The binder in this study covers a long, mostly helical surface of its target, a bacterial mobilisation domain-containing protein from Pseudomonadota. The surface is rich in leucine and valine, with polar and acidic residues among them, and the 63-residue minibinder lays two helices against it.

Target sequence: MPANSAQYQREYRQRTKRQYKDVSVRLPVADYRELKSYGQANGMRLATVLREGALAQIRGANLRSSGVEEELKELRFLLSTIANNVNQMAHHSNVVRHVVDEGGALQTLKELEALIEGFVEDKLKSP

Starting binder: MSEDERERMREKRAQLRRKVRRGLRLLDAIIRVLEASEDPFDRRNARQFRRYRRRLARFYARL

Folding the sequences together gives this model.
């Protein structure tokens, strides 16, 4: 199946127009809502979400992977902050220390940081 | 992406979900202890841990 054949023809015919073309897209309501929610969360208009998402697919970059990588880095920082504060509270309160020790809280947080770090590494290898 | 790589990614995602869920339960236990304390310092820190828990739970919902 020849990819982008209609797109090439469209671009070829529009050489006398300005540098912009308008495209209309029909979306199922569920897809529209999901895309609009994503745009609102990221300060992007729907048209921008669509354009950047499509170009990322074509260029081998993944806009969602880049956003996921940033969230995973923020989560790793959050977990480090939590671990530090849990450790400080365990030194301050014997009851908190007991809960931390019984639940393995610090080990769980360390394992989660390592798992997130590995997940980020895999994303960098699979653009 | 190869089929083996997709399988490994799914497995890592499942591991991440399990570990995050366990982390949420541990935070809940710590928050309960801090909220039950008569020490205002502990109760103030409980508010901070609730903010951390909320952020972690939002991430969990996306996994």
């Amino acid at each position: 199946m020849p990819a982008n054949s209609a797109q090439y023809q469209r671009e070829y015919r529009q050489r006398t127009k300005r540098q912009y073309k308008d495209v209309s897209v029909r979306l199922p309501v569920a897809d529209y809502r999901e895309l609009k929610s994503y745009g609102q969360a990221n300060g992007m208009r729907l048209a921008t979400v669509l354009r950047e998402g499509a170009l990322a697919q074509i260029r081998g970059a993944n806009l969602r992977s880049s956003g996921v990588e940033e969230e995973l880095k923020e989560l790793r920082f959050l977990l480090s902050t939590i671990a530090n504060n849990v450790n400080q509270m365990a030194h301050h309160s014997n009851v908190v220390r007991h809960v931390v020790d019984e639940g393995g809280a610090l080990q769980t947080l360390k394992e989660l940081e390592a798992l997130i770090e590995g997940f980020v590494e895999d994303k960098l290898k699979s653009p | 992406m190869s089929e083996d790589e997709r399988e490994r990614m799914r497995e890592k995602r499942a591991q991440l979900r399990r570990k995050v869920r366990r982390g949420l339960r541990l935070l809940d236990a710590i928050i309960r202890v801090l909220e039950a304390s008569e020490d205002p310092f502990d109760r103030r820190n409980a508010r901070q841990f609730r903010r951390y828990r909320r952020r972690l739970a939002r991430f969990y919902a996306r996994l």

All structures and binding outcomes here are computed, not measured. Each step makes one mutation in the best design so far and is compared with that design.

Would you keep or drop the variant that changes binder aspartate 42 to threonine?

Prediction: keep it; binding improves greatly, and this becomes the best design so far. On the second helix, Asp42 only grazes the target's Met89 and His92, whereas threonine packs against Met89, probably a better neighbour for a methyl group than for a charge. The binder's Leu34 also trades target Val96 for Met89, its Phe41 leaves Met89, and its Ile30 reaches target Val100.

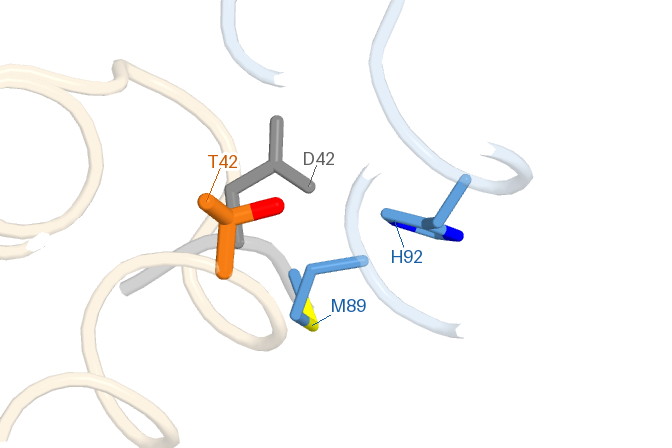
Aspartate 42 to threonine beside Met89 and His92, with the old side chain gray, the new one orange and target residues blue. Here and below, any dashes link polar atoms that lie close in one sampled model; the discussion ignores those that don't recur across predictions.

Changing binder arginine 62 to glutamine would impair recognition of the target. True?

Prediction: true, and severely. Near the second helix's end, Arg62 forms a salt bridge with the target's Glu71, which neutral glutamine cannot reproduce. The variant has no reliable modelled placement, suggesting that this charge pair helps anchor the binder.

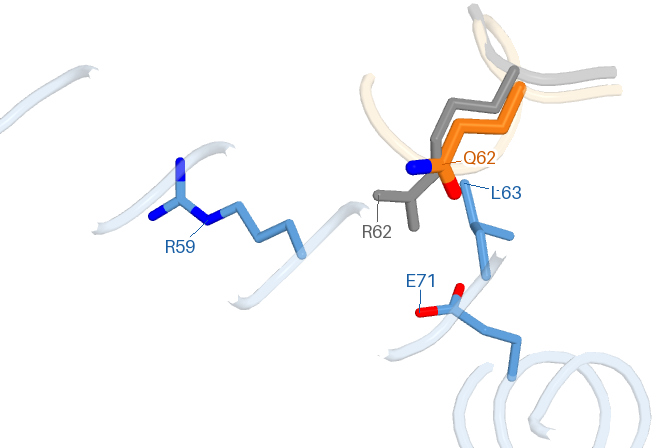
Arginine 62 to glutamine, overlaid on the earlier pose, near target Arg59, Leu63 and Glu71.

Would skipping binder lysine 19 to glycine mean missing a better binder?

Prediction: no, it binds about the same, so lysine stays. On the first helix, Lys19 pairs with the target's Glu111 and packs against Leu112; glycine merely brushes Leu112. Two contacts elsewhere also disappear, yet these interactions seem dispensable.

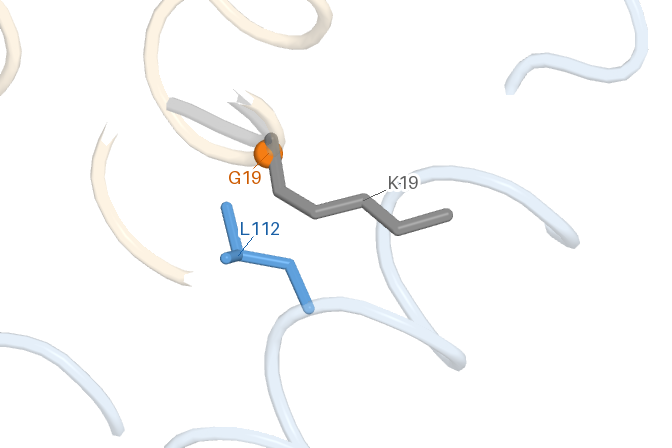
Lysine 19 to glycine near target Leu112, with the old binder overlaid on the new pose.

Does changing binder lysine 19 to arginine make a poorer binder?

Prediction: yes, a poorer one, and it is set aside. Arginine keeps both the salt bridge to target Glu111 and the packing against Leu112, so the contacts do not explain the decline.

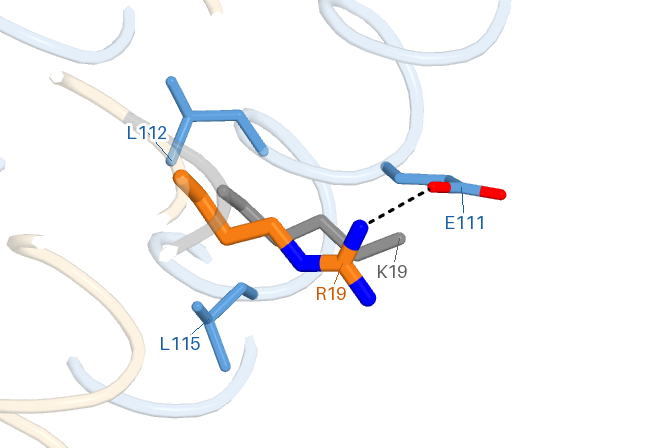
Lysine 19 to arginine beside target Glu111, Leu112 and Leu115.

Is binding worse or better after changing binder phenylalanine 41 to tyrosine?

Prediction: neither, so phenylalanine stays. Both rings rest against the target's His92 from the second helix, and the added hydroxyl brings no evident benefit. Elsewhere, binder Leu56 settles against target Leu78.

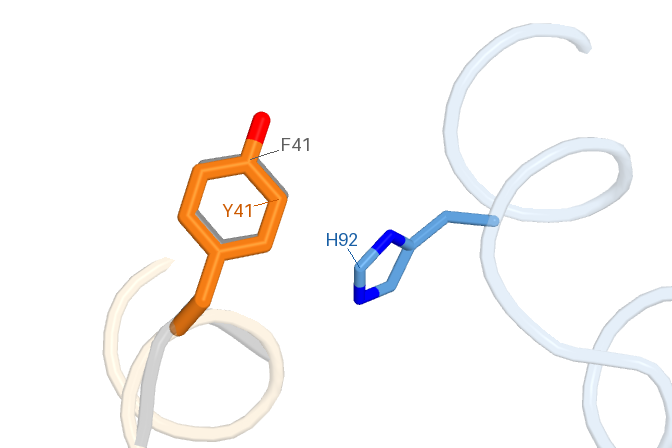
Phenylalanine 41 to tyrosine at target His92, with the old binder overlaid on the new pose.

Would you keep or drop binder leucine 56 to isoleucine?

Prediction: drop it; binding suffers badly. Leu56 only lightly touches the target's Leu75, Leu78 and Leu79, yet the variant cannot be placed with confidence. Isoleucine branches closer to the backbone, which might disturb the second helix or its packing.

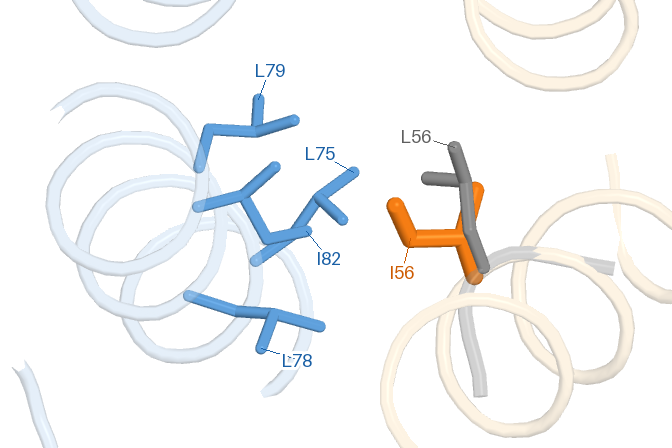
Leucine 56 to isoleucine near target Leu75, Leu78, Leu79 and Ile82.

Changing binder lysine 12 to aspartate would impair recognition. True?

Prediction: true, heavily, and no dependable pose emerges. On the first helix, Lys12 packs against the target's Phe119 and forms a salt bridge with Asp122. Aspartate likely offers the ring little to pack against while repelling the neighbouring acid.

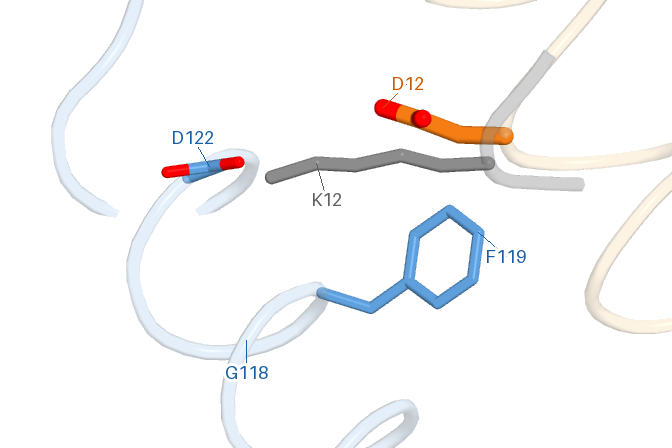
Lysine 12 to aspartate near target Gly118, Phe119 and Asp122.

Would passing over binder arginine 22 to threonine mean missing a better binder?

Prediction: no, binding is similar, and arginine stays. From the first helix, Arg22 hydrogen-bonds to the backbone of target Gly103 and lies against Thr108. Threonine hardly reaches Thr108, so those contacts appear to contribute little.

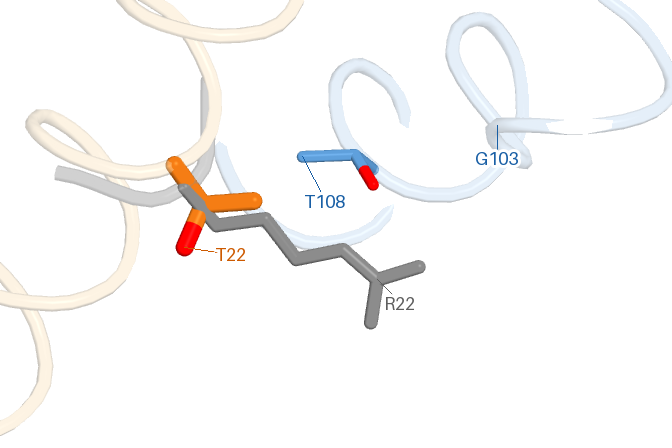
Arginine 22 to threonine near target Gly103 and Thr108.

Does changing binder lysine 12 to phenylalanine make a poorer binder?

Prediction: no, a far better one, now the best design so far. The salt bridge to target Asp122 goes, but the ring keeps Phe119 and adds Leu72 and Leu115. Covering this hydrophobic cluster apparently outweighs the charge pair. Binder Leu16 also gains target Leu75, while binder Tyr52 loses target Leu78.

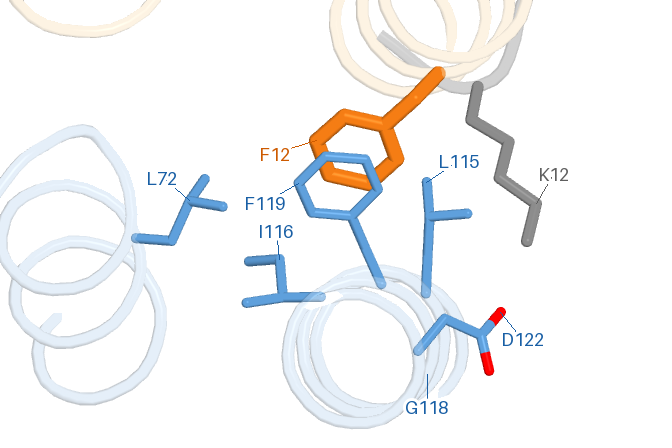
Lysine 12 to phenylalanine among target Leu72, Leu115, Ile116, Phe119 and Asp122.

Is binding worse or better after changing binder arginine 51 to glutamine?

Prediction: neither, and arginine stays. Neither side chain makes lasting contact with the target from this spot on the second helix, which probably explains the indifference.

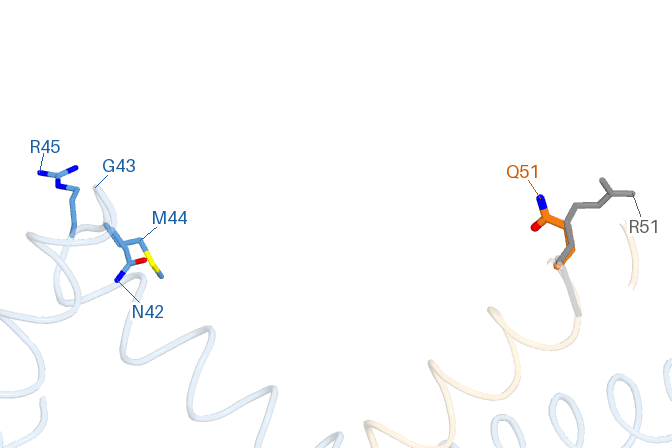
Arginine 51 to glutamine, with target Asn42, Gly43, Met44 and Arg45.

Would you keep or drop binder phenylalanine 12 to leucine?

Prediction: drop it; binding suffers. Leucine holds on to the target's Leu115 and Phe119 but misses Leu72, seemingly too small to span the cluster. Binder Leu16 loses target Leu75, though binder Val20 gains target Leu112.

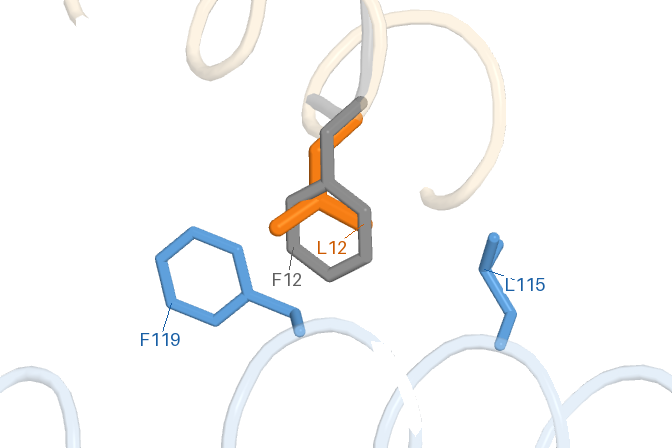
Phenylalanine 12 to leucine by target Leu115 and Phe119, with the old binder overlaid on the new pose.

Changing binder phenylalanine 12 to methionine would impair recognition. True?

Prediction: true, by a wide margin, so phenylalanine stays. Of the ring's three target partners, methionine retains only Phe119, and binder Arg22 loses a hydrogen bond to target Thr108. A flexible hydrophobic chain seems a poor substitute for a broad, rigid ring.

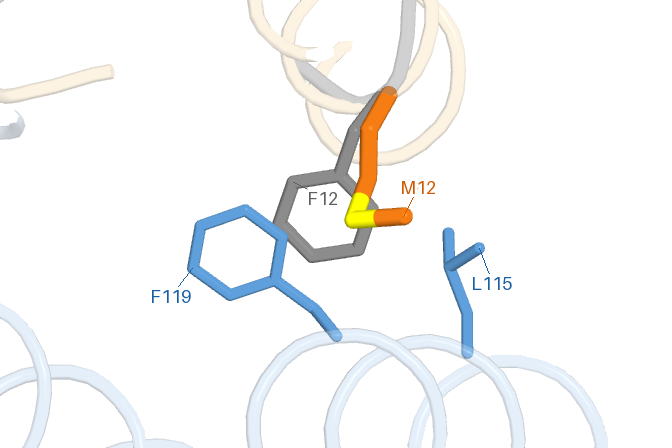
Phenylalanine 12 to methionine by target Leu115 and Phe119, with the old binder overlaid on the new pose.

Would skipping binder leucine 26 to glutamine mean missing a better binder?

Prediction: yes, it binds better and becomes the best design so far. On the first helix, Leu26 rests on the target's Gly103, Ala105 and Thr108. Glutamine still packs against the latter two and adds hydrogen bonds to Thr108 and the Gly103 backbone, plausibly satisfying polar groups that leucine only covers. Binder Arg22 gives up its own bond to Thr108, and binder Val20 gains target Leu112.

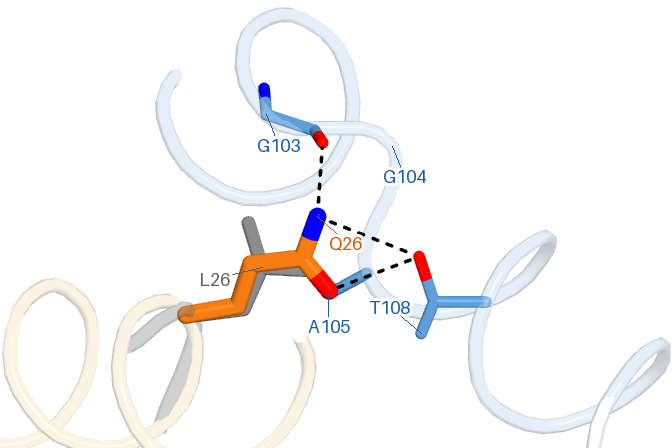
Leucine 26 to glutamine at target Gly103, Gly104, Ala105 and Thr108, with the old binder overlaid on the new pose.

Does changing binder alanine 57 to isoleucine make a poorer binder?

Prediction: no, an equivalent one, so alanine stays. Ala57, on the second helix, just skims the target's Asn42, and the bulkier isoleucine finds no regular partner. Binder Leu27 loses target Ile82 without apparent cost.

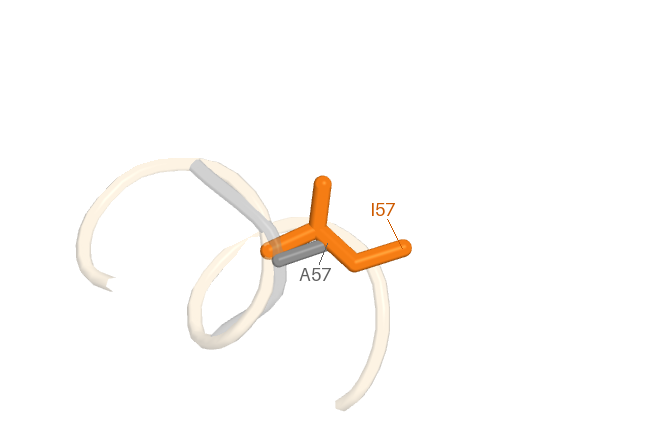
Alanine 57 to isoleucine, with the old binder overlaid on the new pose and no target residue close enough to draw.

Is binding worse or better after changing binder valine 33 to serine?

Prediction: neither, and valine stays. From the first helix, Val33 packs against the target's Val95, Val96 and Val99; the smaller, polar serine only brushes the latter two. The pose shifts, however, bringing binder Arg13 against target Arg59 and Leu63, which may offset the lost packing.

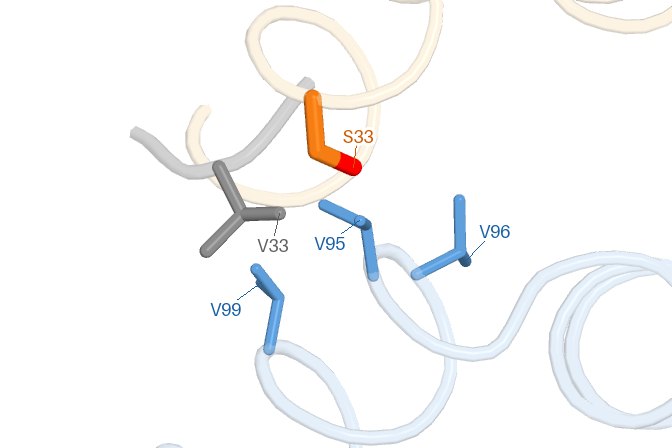
Valine 33 to serine near target Val95, Val96 and Val99.

Would you keep or drop binder glutamine 15 to lysine?

Prediction: either way; binding barely moves, and glutamine stays. Both side chains lie against the target's Leu115 from the first helix, presumably through their similar carbon stems. Binder Lys19 loses its packing against target Glu111.

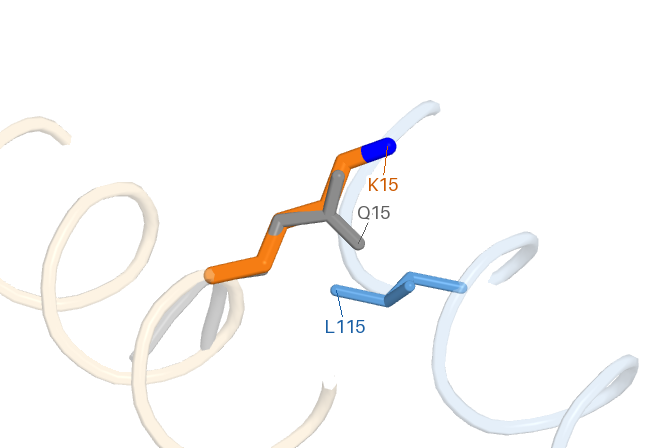
Glutamine 15 to lysine beside target Leu115.

The best design overall carries aspartate 42 to threonine, lysine 12 to phenylalanine and leucine 26 to glutamine. It is predicted to bind far better than the starting design, with a confidently modelled interface.

Final binder: MSEDERERMREFRAQLRRKVRRGLRQLDAIIRVLEASEDPFTRRNARQFRRYRRRLARFYARL

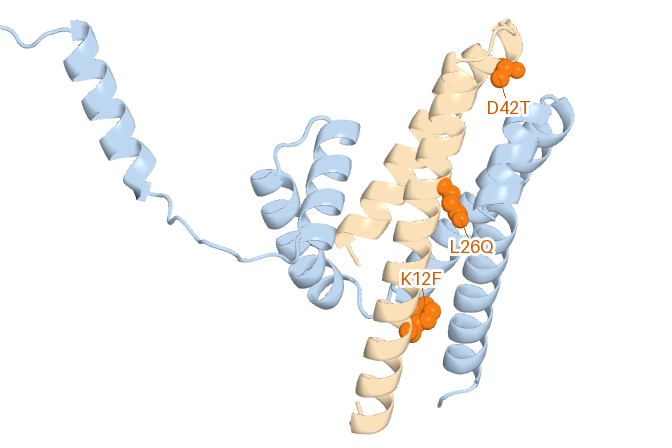
The final complex, with the target pale blue, the binder pale orange and the mutated side chains as orange spheres.

So what does this target want? The predictions favor phenylalanine at binder position 12, covering target Leu72, Leu115, Ile116 and Phe119. They favor threonine at 42, which in the final model packs against target Met89 and hydrogen-bonds to His92, and glutamine at 26, bonding to target Gly103 and Thr108. They also favor retaining leucine at 56 and arginine at 62, opposite target Glu71. The binder's Leu16, Ile30, Phe49, Tyr52 and Phe59 supply much of the remaining packing, though none is tested here.

Binder positions 15, 22, 33, 41, 51 and 57 each tolerate the one substitution tried, and 19 tolerates glycine. The predictions argue against aspartate, methionine or leucine at 12, arginine at 19, aspartate at 42, isoleucine at 56 and glutamine at 62.